# Side-chain recognition between a minibinder and a clostridial CdiI domain protein

The target is a CdiI immunity protein domain-containing protein from Clostridium.

Target sequence: MEWKEKLEIFLGGTFHQDIESPENAIKEYSDLWKESLLDITNAINNFMNSDLSIDEKNEFIERNTEIYFPAMQKEPIAWLNEVNIFFKKELLK

Starting minibinder sequence: SDYTDAEIIRVAREMLLNRAKSYQRRFGDREEVEARLRRFLVQYFTSQGALELAADPELIEEIVHQ

The predicted pose of the binder on its target:
């Protein structure tokens, strides 16, 4: 699954324990890797549309990030959808 | 893991590129950046069940300095 590897690389490379915040890491990624944004949004879309259950999707996101989602008071899926919306807006600029 | 060792290494190289830029911006000391990248590689290889890769210091050093 090509989208799985792309999403693993994006999540695992971007959201580590030494970031200032997930929000800052998202903005930094969009500045440094503008050329990758289309590919990342496509990978997120394919992930969201996959046959994985909601629990499997949440677990995939948690497993591949060093984010503590209970502190954010958001489901991992909801958070990743917000990331996708932000990147899609960046692509329109 | 569904990945071969070669695929695990390739993914690790790409993840490391992002982490290296982030660590370089957060930490000004080259030795501290490299130590964190080595720790990441060991943790990642271990998480993928690739214990021989995690215990291969020549490979890890090569990836850190790619």
């Amino acid at each position: 699954m090509e989208w799985k590897e792309k999403l693993e690389i994006f999540l695992g490379g971007t959201f580590h324990q030494d970031i200032e915040s997930p929000e800052n890491a998202i903005k930094e990624y969009s500045d440094l890797w503008k050329e990758s944004l289309l590919d990342i949004t496509n990978a997120i879309n394919n992930f969201m549309n996959s046959d994985l259950s909601i629990d499997e999707k949440n677990e995939f996101i948690e497993r591949n990030t060093e984010i503590y989602f209970p502190a954010m008071q958001k489901e991992p899926i909801a958070w990743l959808n917000e990331v996708n919306i932000f990147f899609k807006k960046e692509l329109l600029k | 893991s569904d990945y071969t060792d070669a695929e695990i290494i390739r993914v690790a190289r790409e993840m490391l590129l992002n982490r290296a830029k982030s660590y370089q911006r957060r930490f000004g000391d080259r030795e501290e950046v490299e130590a964190r990248l080595r720790r990441f590689l060991v943790q990642y290889f271990t998480s993928q069940g690739a214990l021989e890769l995690a215990a291969d210091p020549e490979l890890i050093e090569e990836i850190v300095h790619q």

All structures and binding outcomes here are predictions, with no experimental measurement behind them.

## Polar side chains of helix 1 and the N-terminal loop

The first mutant carries R25N, which shortens an arginine in binder helix 1 that lies against target E28 and forms a salt bridge with it. In this variant, predicted recognition of the target is intact. The asparagine hydrogen-bonds to E28, so a neutral polar partner seems sufficient. The starting design remains the parent, the best design so far, which changes only when a mutant surpasses it.

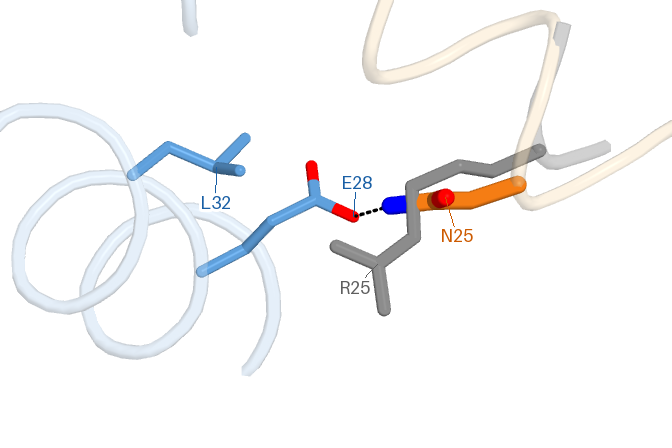
R25N beside target E28 and L32, with the old side chain gray, the new one orange and target residues blue. Only one of the repeated predictions is pictured each time, with dashes for its possible hydrogen bonds; a bond that most other predictions lack is treated as absent in the text.

Next door, R26K replaces an arginine that hydrogen-bonds to the backbone of target D18. The mutation has essentially no effect on computed binding. Lysine rests against D18 without that bond, while binder Y23 gains a hydrogen bond to D18. Keeping a positive charge near this acidic loop may be what counts.

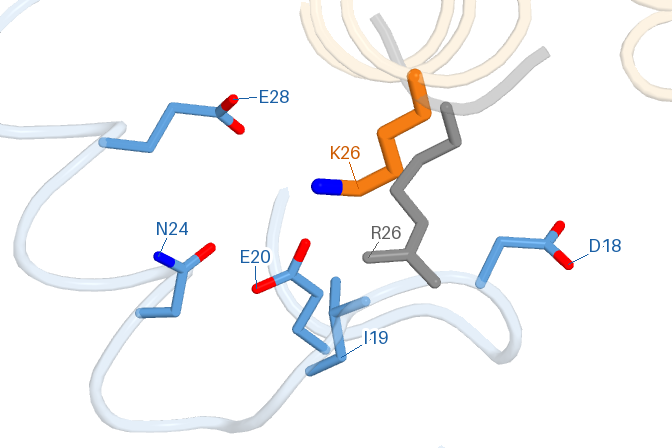
R26K with target D18, I19, E20 and E28.

K21R alters a helix 1 lysine that leans on target W33. Engineered into the parent, it is predicted to preserve binding. Arginine keeps that contact and also reaches target L32; presumably either long side chain can cover the indole ring.

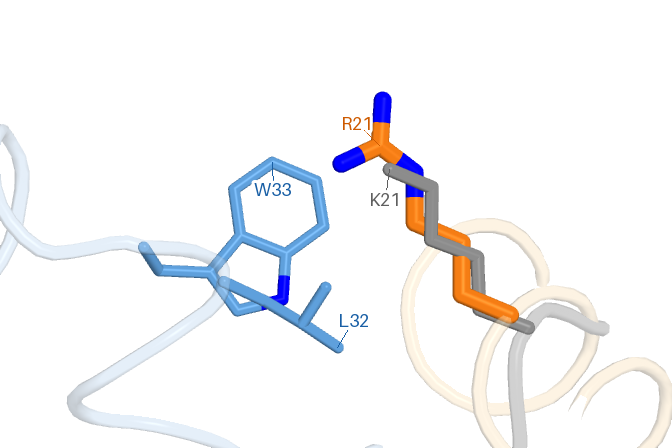
K21R with target L32 and W33.

Y3R changes a tyrosine in the binder's N-terminal loop that touches target E8 and hydrogen-bonds to it. Were the binder to take on this mutation, the expected result would be little change in binding. Arginine forms a salt bridge with E8, apparently an even exchange.

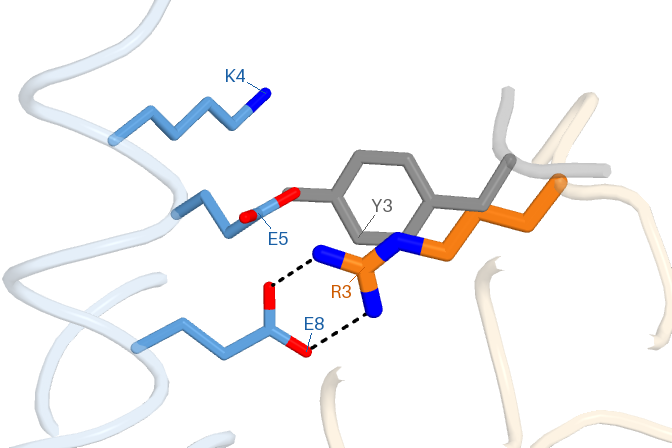
Y3R with target K4, E5 and E8.

N18E puts a charge on helix 1 where asparagine meets target G13 and hydrogen-bonds to W33. The modelled complex is about as tight as the parent's. Glutamate contacts target I9, G13 and W33 and hydrogen-bonds to T14. Elsewhere, binder Y23 and R25 gain polar links to target D18 and D31, while binder S22 loses its hydrogen bond to target H16. That loss, and the cost of shielding a carboxylate from water, may cancel the gains.

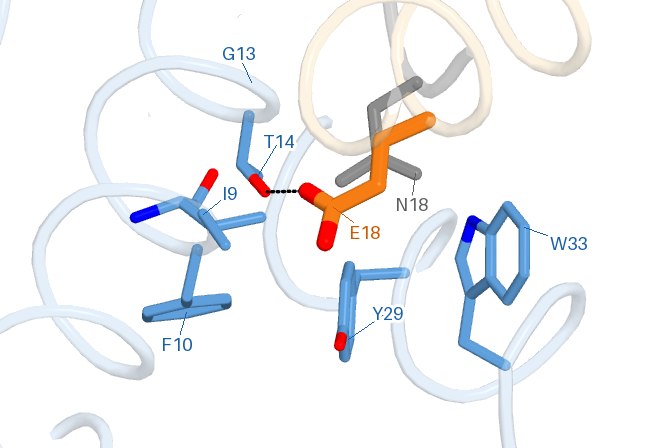
N18E among target I9, G13, T14, Y29 and W33.

## Helix 1, on and off the contact face

L16A trims a helix 1 leucine that makes no lasting contact with the target. In this variant, predicted recognition is far better, and it becomes the parent. Alanine also stays clear of the target. Binder M15 gains a contact with target G13, but so it does in several neutral mutants, and the contacts therefore do not explain the result. An effect on how the binder's own helices fit together is possible.

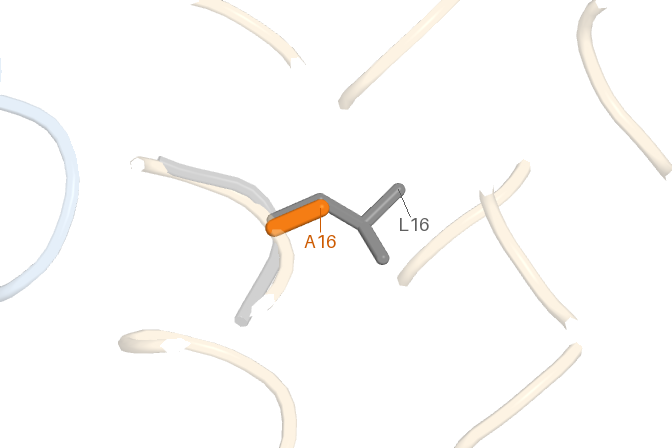
L16A, with no target residue near enough to be drawn.

On this parent, R26F puts an aromatic ring in place of the arginine that bonds to the target D18 backbone. The mutation greatly weakens computed binding. Phenylalanine lies against target I19 and E20 instead. Because lysine is tolerated without the backbone bond, the likelier cause is the exchange of a flexible cation for a nonpolar ring among acidic residues.

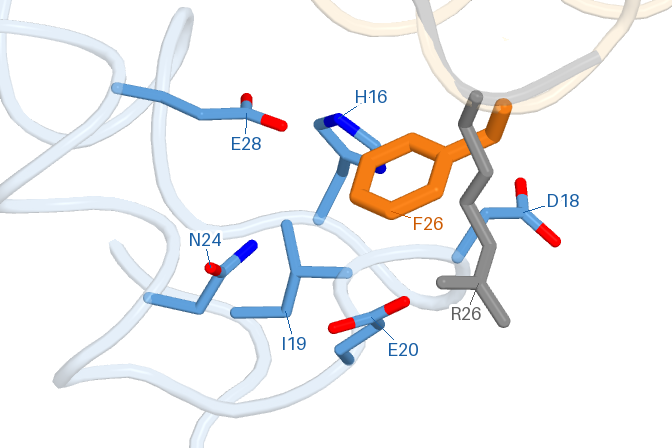
R26F with target H16, D18, I19 and E20.

## Contacts along the target's helices

V11H replaces a helix 1 valine nestled against target E5 and I9. Introduced into the parent, it is predicted to loosen binding. Histidine keeps both contacts and hydrogen-bonds to E5. Binder N18 gains hydrogen bonds to target T14 and the G13 backbone but leaves W33, and binder M15 leaves target E8. A polar ring may fit this spot poorly and unsettle its neighbours.

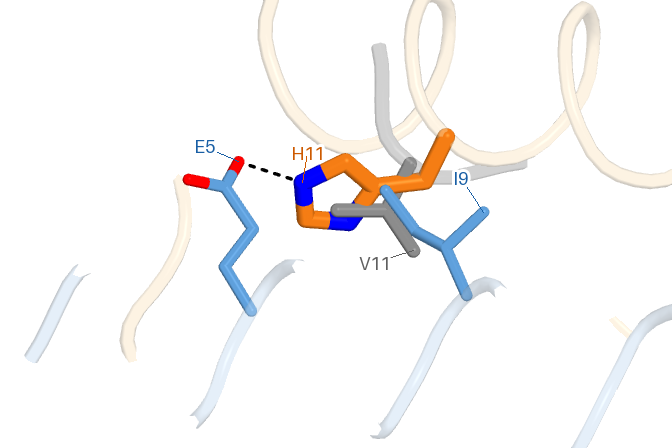
V11H with target E5 and I9.

Y3H substitutes a smaller ring for the loop tyrosine that engages target E8. Were the parent to adopt it, weaker binding would be expected. Histidine makes no persistent target contact, probably because it lacks the reach of tyrosine or arginine.

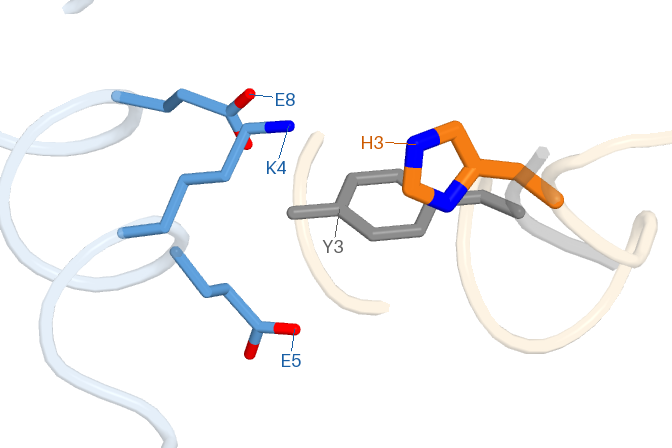
Y3H with target K4, E5 and E8.

K21L removes the charge from the binder side chain that rests on target W33. The resulting complex is predicted to hold as tightly as the parent's. Leucine still meets W33, which suggests that the hydrocarbon portion of lysine or arginine does the work here. The parent keeps its lysine.

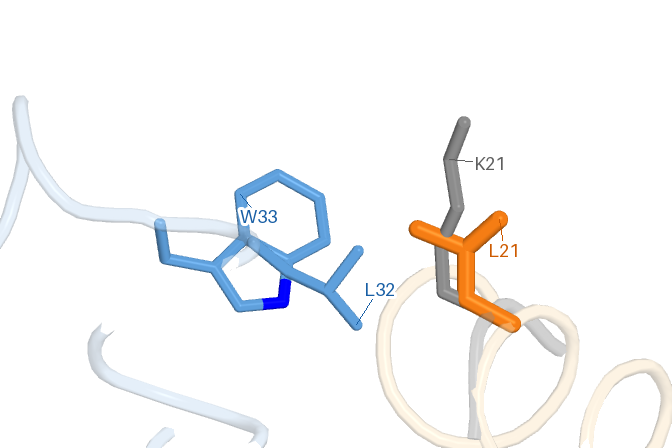
K21L with target L32 and W33.

R25Y replaces an arginine that, in this parent, touches target E28 and L32 and pairs with the charge of E28. Modelled recognition is poorer in this variant. Tyrosine lies against both residues but makes no polar bond to E28, and binder M15 loses contact with target G13. Together with the tolerated asparagine, this points to the value of a polar link to E28.

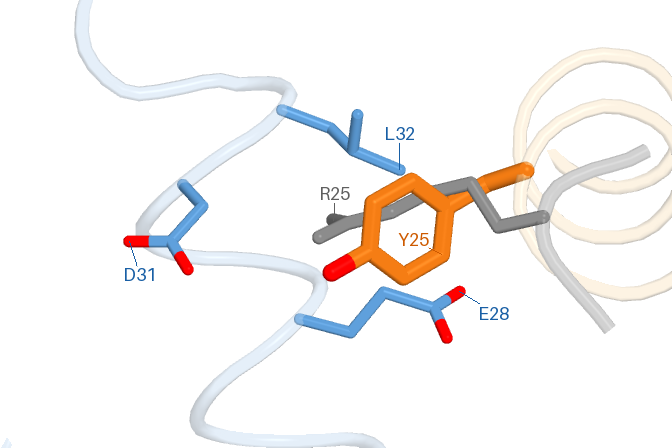
R25Y with target E28, D31 and L32.

R19K conserves the charge of a helix 1 arginine that hydrogen-bonds to the backbone of target G12 and lies along G13 and H16. The mutation sharply weakens predicted binding. Lysine retains these interactions, while binder N18 loses target W33 and binder Y23 gains a hydrogen bond to target D18. The contacts do not readily explain so large an effect, though the flat guanidinium group may fit in a way an amine cannot.

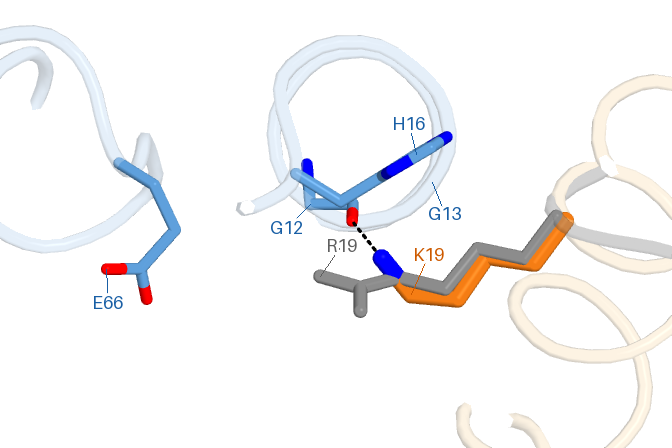
R19K with target G12, G13, H16 and E66.

V11R brings a long cation to the site where valine contacts target E5 and I9. Built into the parent, it loosens modelled binding severely. Arginine keeps those contacts and forms salt bridges with target E5 and E8, while binder M15 loses its contact with E8. Ion pairs at a protein surface often repay little of their cost in desolvation and lost mobility, and here they seem a poor substitute for a compact aliphatic group.

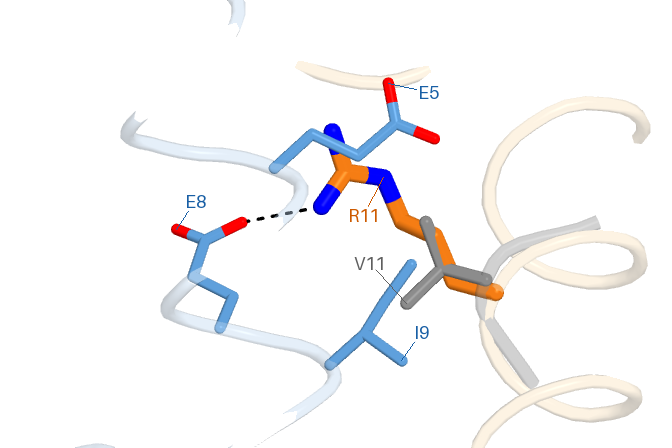
V11R with target E5, E8 and I9.

## The target's H16–D18 loop and its flanking helices

S22L replaces a small helix 1 serine that hydrogen-bonds to target H16 and E28. Were the binder to take on this mutation, a large loss of binding would be expected. The mutant cannot be placed reliably on the target, so its contacts are unknown. Leucine has no hydroxyl and may also be too bulky for the space.

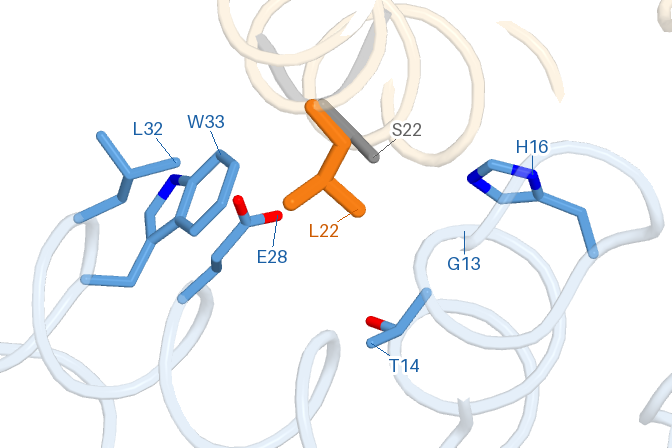
S22L with target G13, T14, H16, E28, L32 and W33.

V11I adds a carbon to the binder valine that sits against target E5 and I9. The computed complex is tighter than the parent's, and V11I/L16A becomes the new parent. Isoleucine touches the same residues, probably filling the space more fully without the polarity of histidine or arginine.

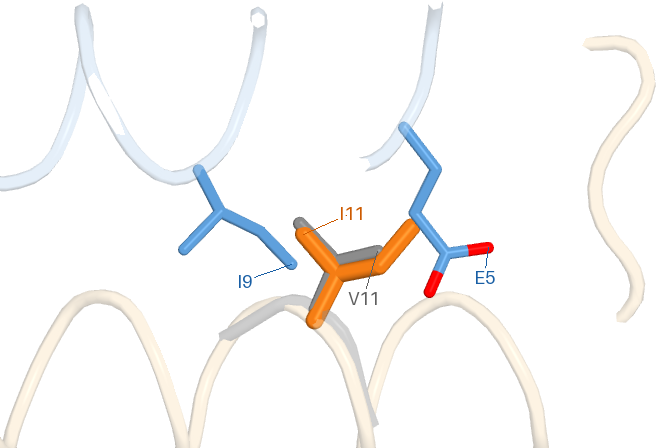
V11I with target E5 and I9.

In binder helix 2, R36V removes an arginine that forms a salt bridge with target D18. Predicted recognition is far poorer in this variant. No dependable bound arrangement emerges, but a short, neutral valine could not maintain the ion pair, which may help anchor the target loop.

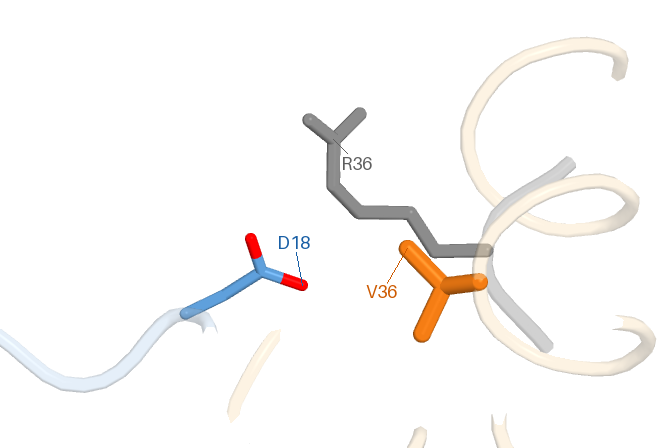
R36V laid onto the parent's pose, with target D18.

Y3R is now made in the V11I/L16A parent, whose tyrosine still touches and hydrogen-bonds to target E8. The mutation leaves computed binding about the same and is not kept. Arginine again pairs with E8, and binder R19 gains a salt bridge to target E66. Either way of engaging E8 appears adequate.

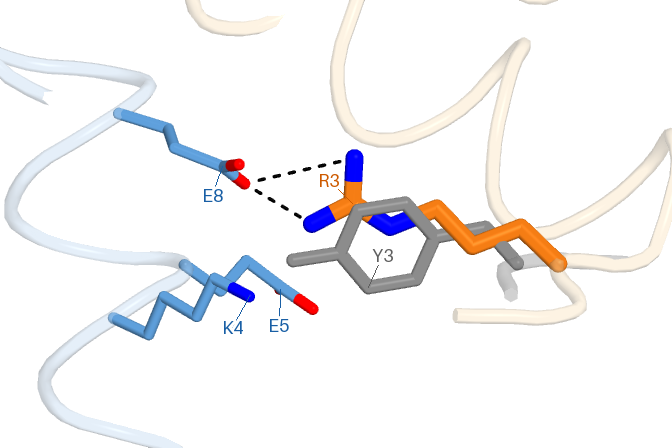
Y3R in the V11I/L16A background, with target K4, E5 and E8.

N18I exchanges the helix 1 asparagine that contacts target G13 and W33 for a branched hydrocarbon. Engineered into the parent, it is predicted to tighten binding greatly, and it is retained. Isoleucine keeps those contacts and adds target I9 and Y29, although binder M15 loses target G13. This largely nonpolar patch probably suits isoleucine better than asparagine or glutamate, which pay more to shed their water.

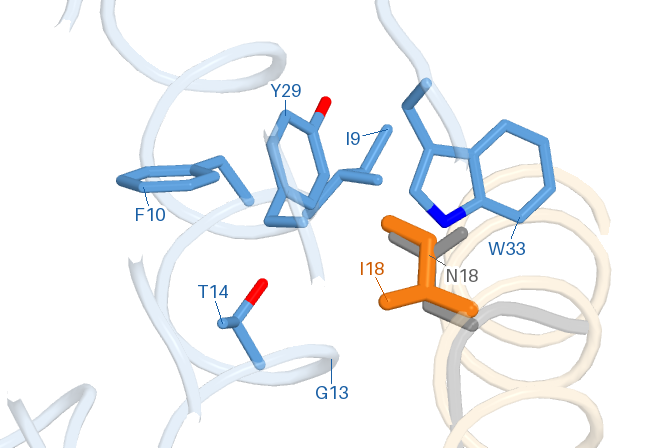
N18I among target I9, F10, G13, T14, Y29 and W33.

## The interface as a whole

The best design in the series is V11I/L16A/N18I, whose predicted binding ranks far above that of the starting design.

Final sequence: SDYTDAEIIRIAREMALIRAKSYQRRFGDREEVEARLRRFLVQYFTSQGALELAADPELIEEIVHQ

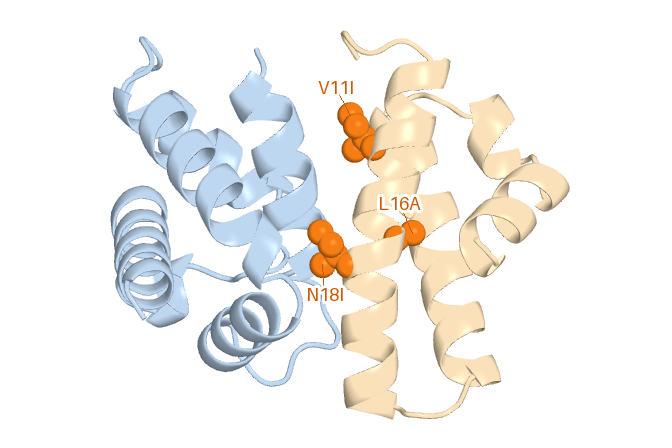
The final complex, with the target pale blue, the binder pale orange and the side chains of V11I/L16A/N18I as orange spheres.

The predictions favor a binder helix that offers branched aliphatic side chains to the surface around target I9. Isoleucine at binder position 11 meets target E5 and I9, and isoleucine at 18 meets target I9, G13, Y29 and W33. They also favor alanine over leucine at binder position 16, outside the interface.

The polar contacts favor arginine specifically at binder position 19, against target G12, G13 and H16, and serine at 22, bonded to target H16 and E28. The acidic loop around target D18 is best served by arginine or lysine at binder position 26 and arginine at 36. There is more latitude at binder position 3, provided it reaches target E8, and at 25, provided it makes a polar bond to target E28. Position 21 accepts lysine, arginine or leucine against target W33.

The choices to avoid in the binder, by these predictions, are histidine at 3, histidine or arginine at 11, lysine at 19, leucine at 22, tyrosine at 25, phenylalanine at 26 and valine at 36. An added salt bridge or hydrogen bond does not by itself improve predicted binding; the side chain must also suit the shape and polarity of its site.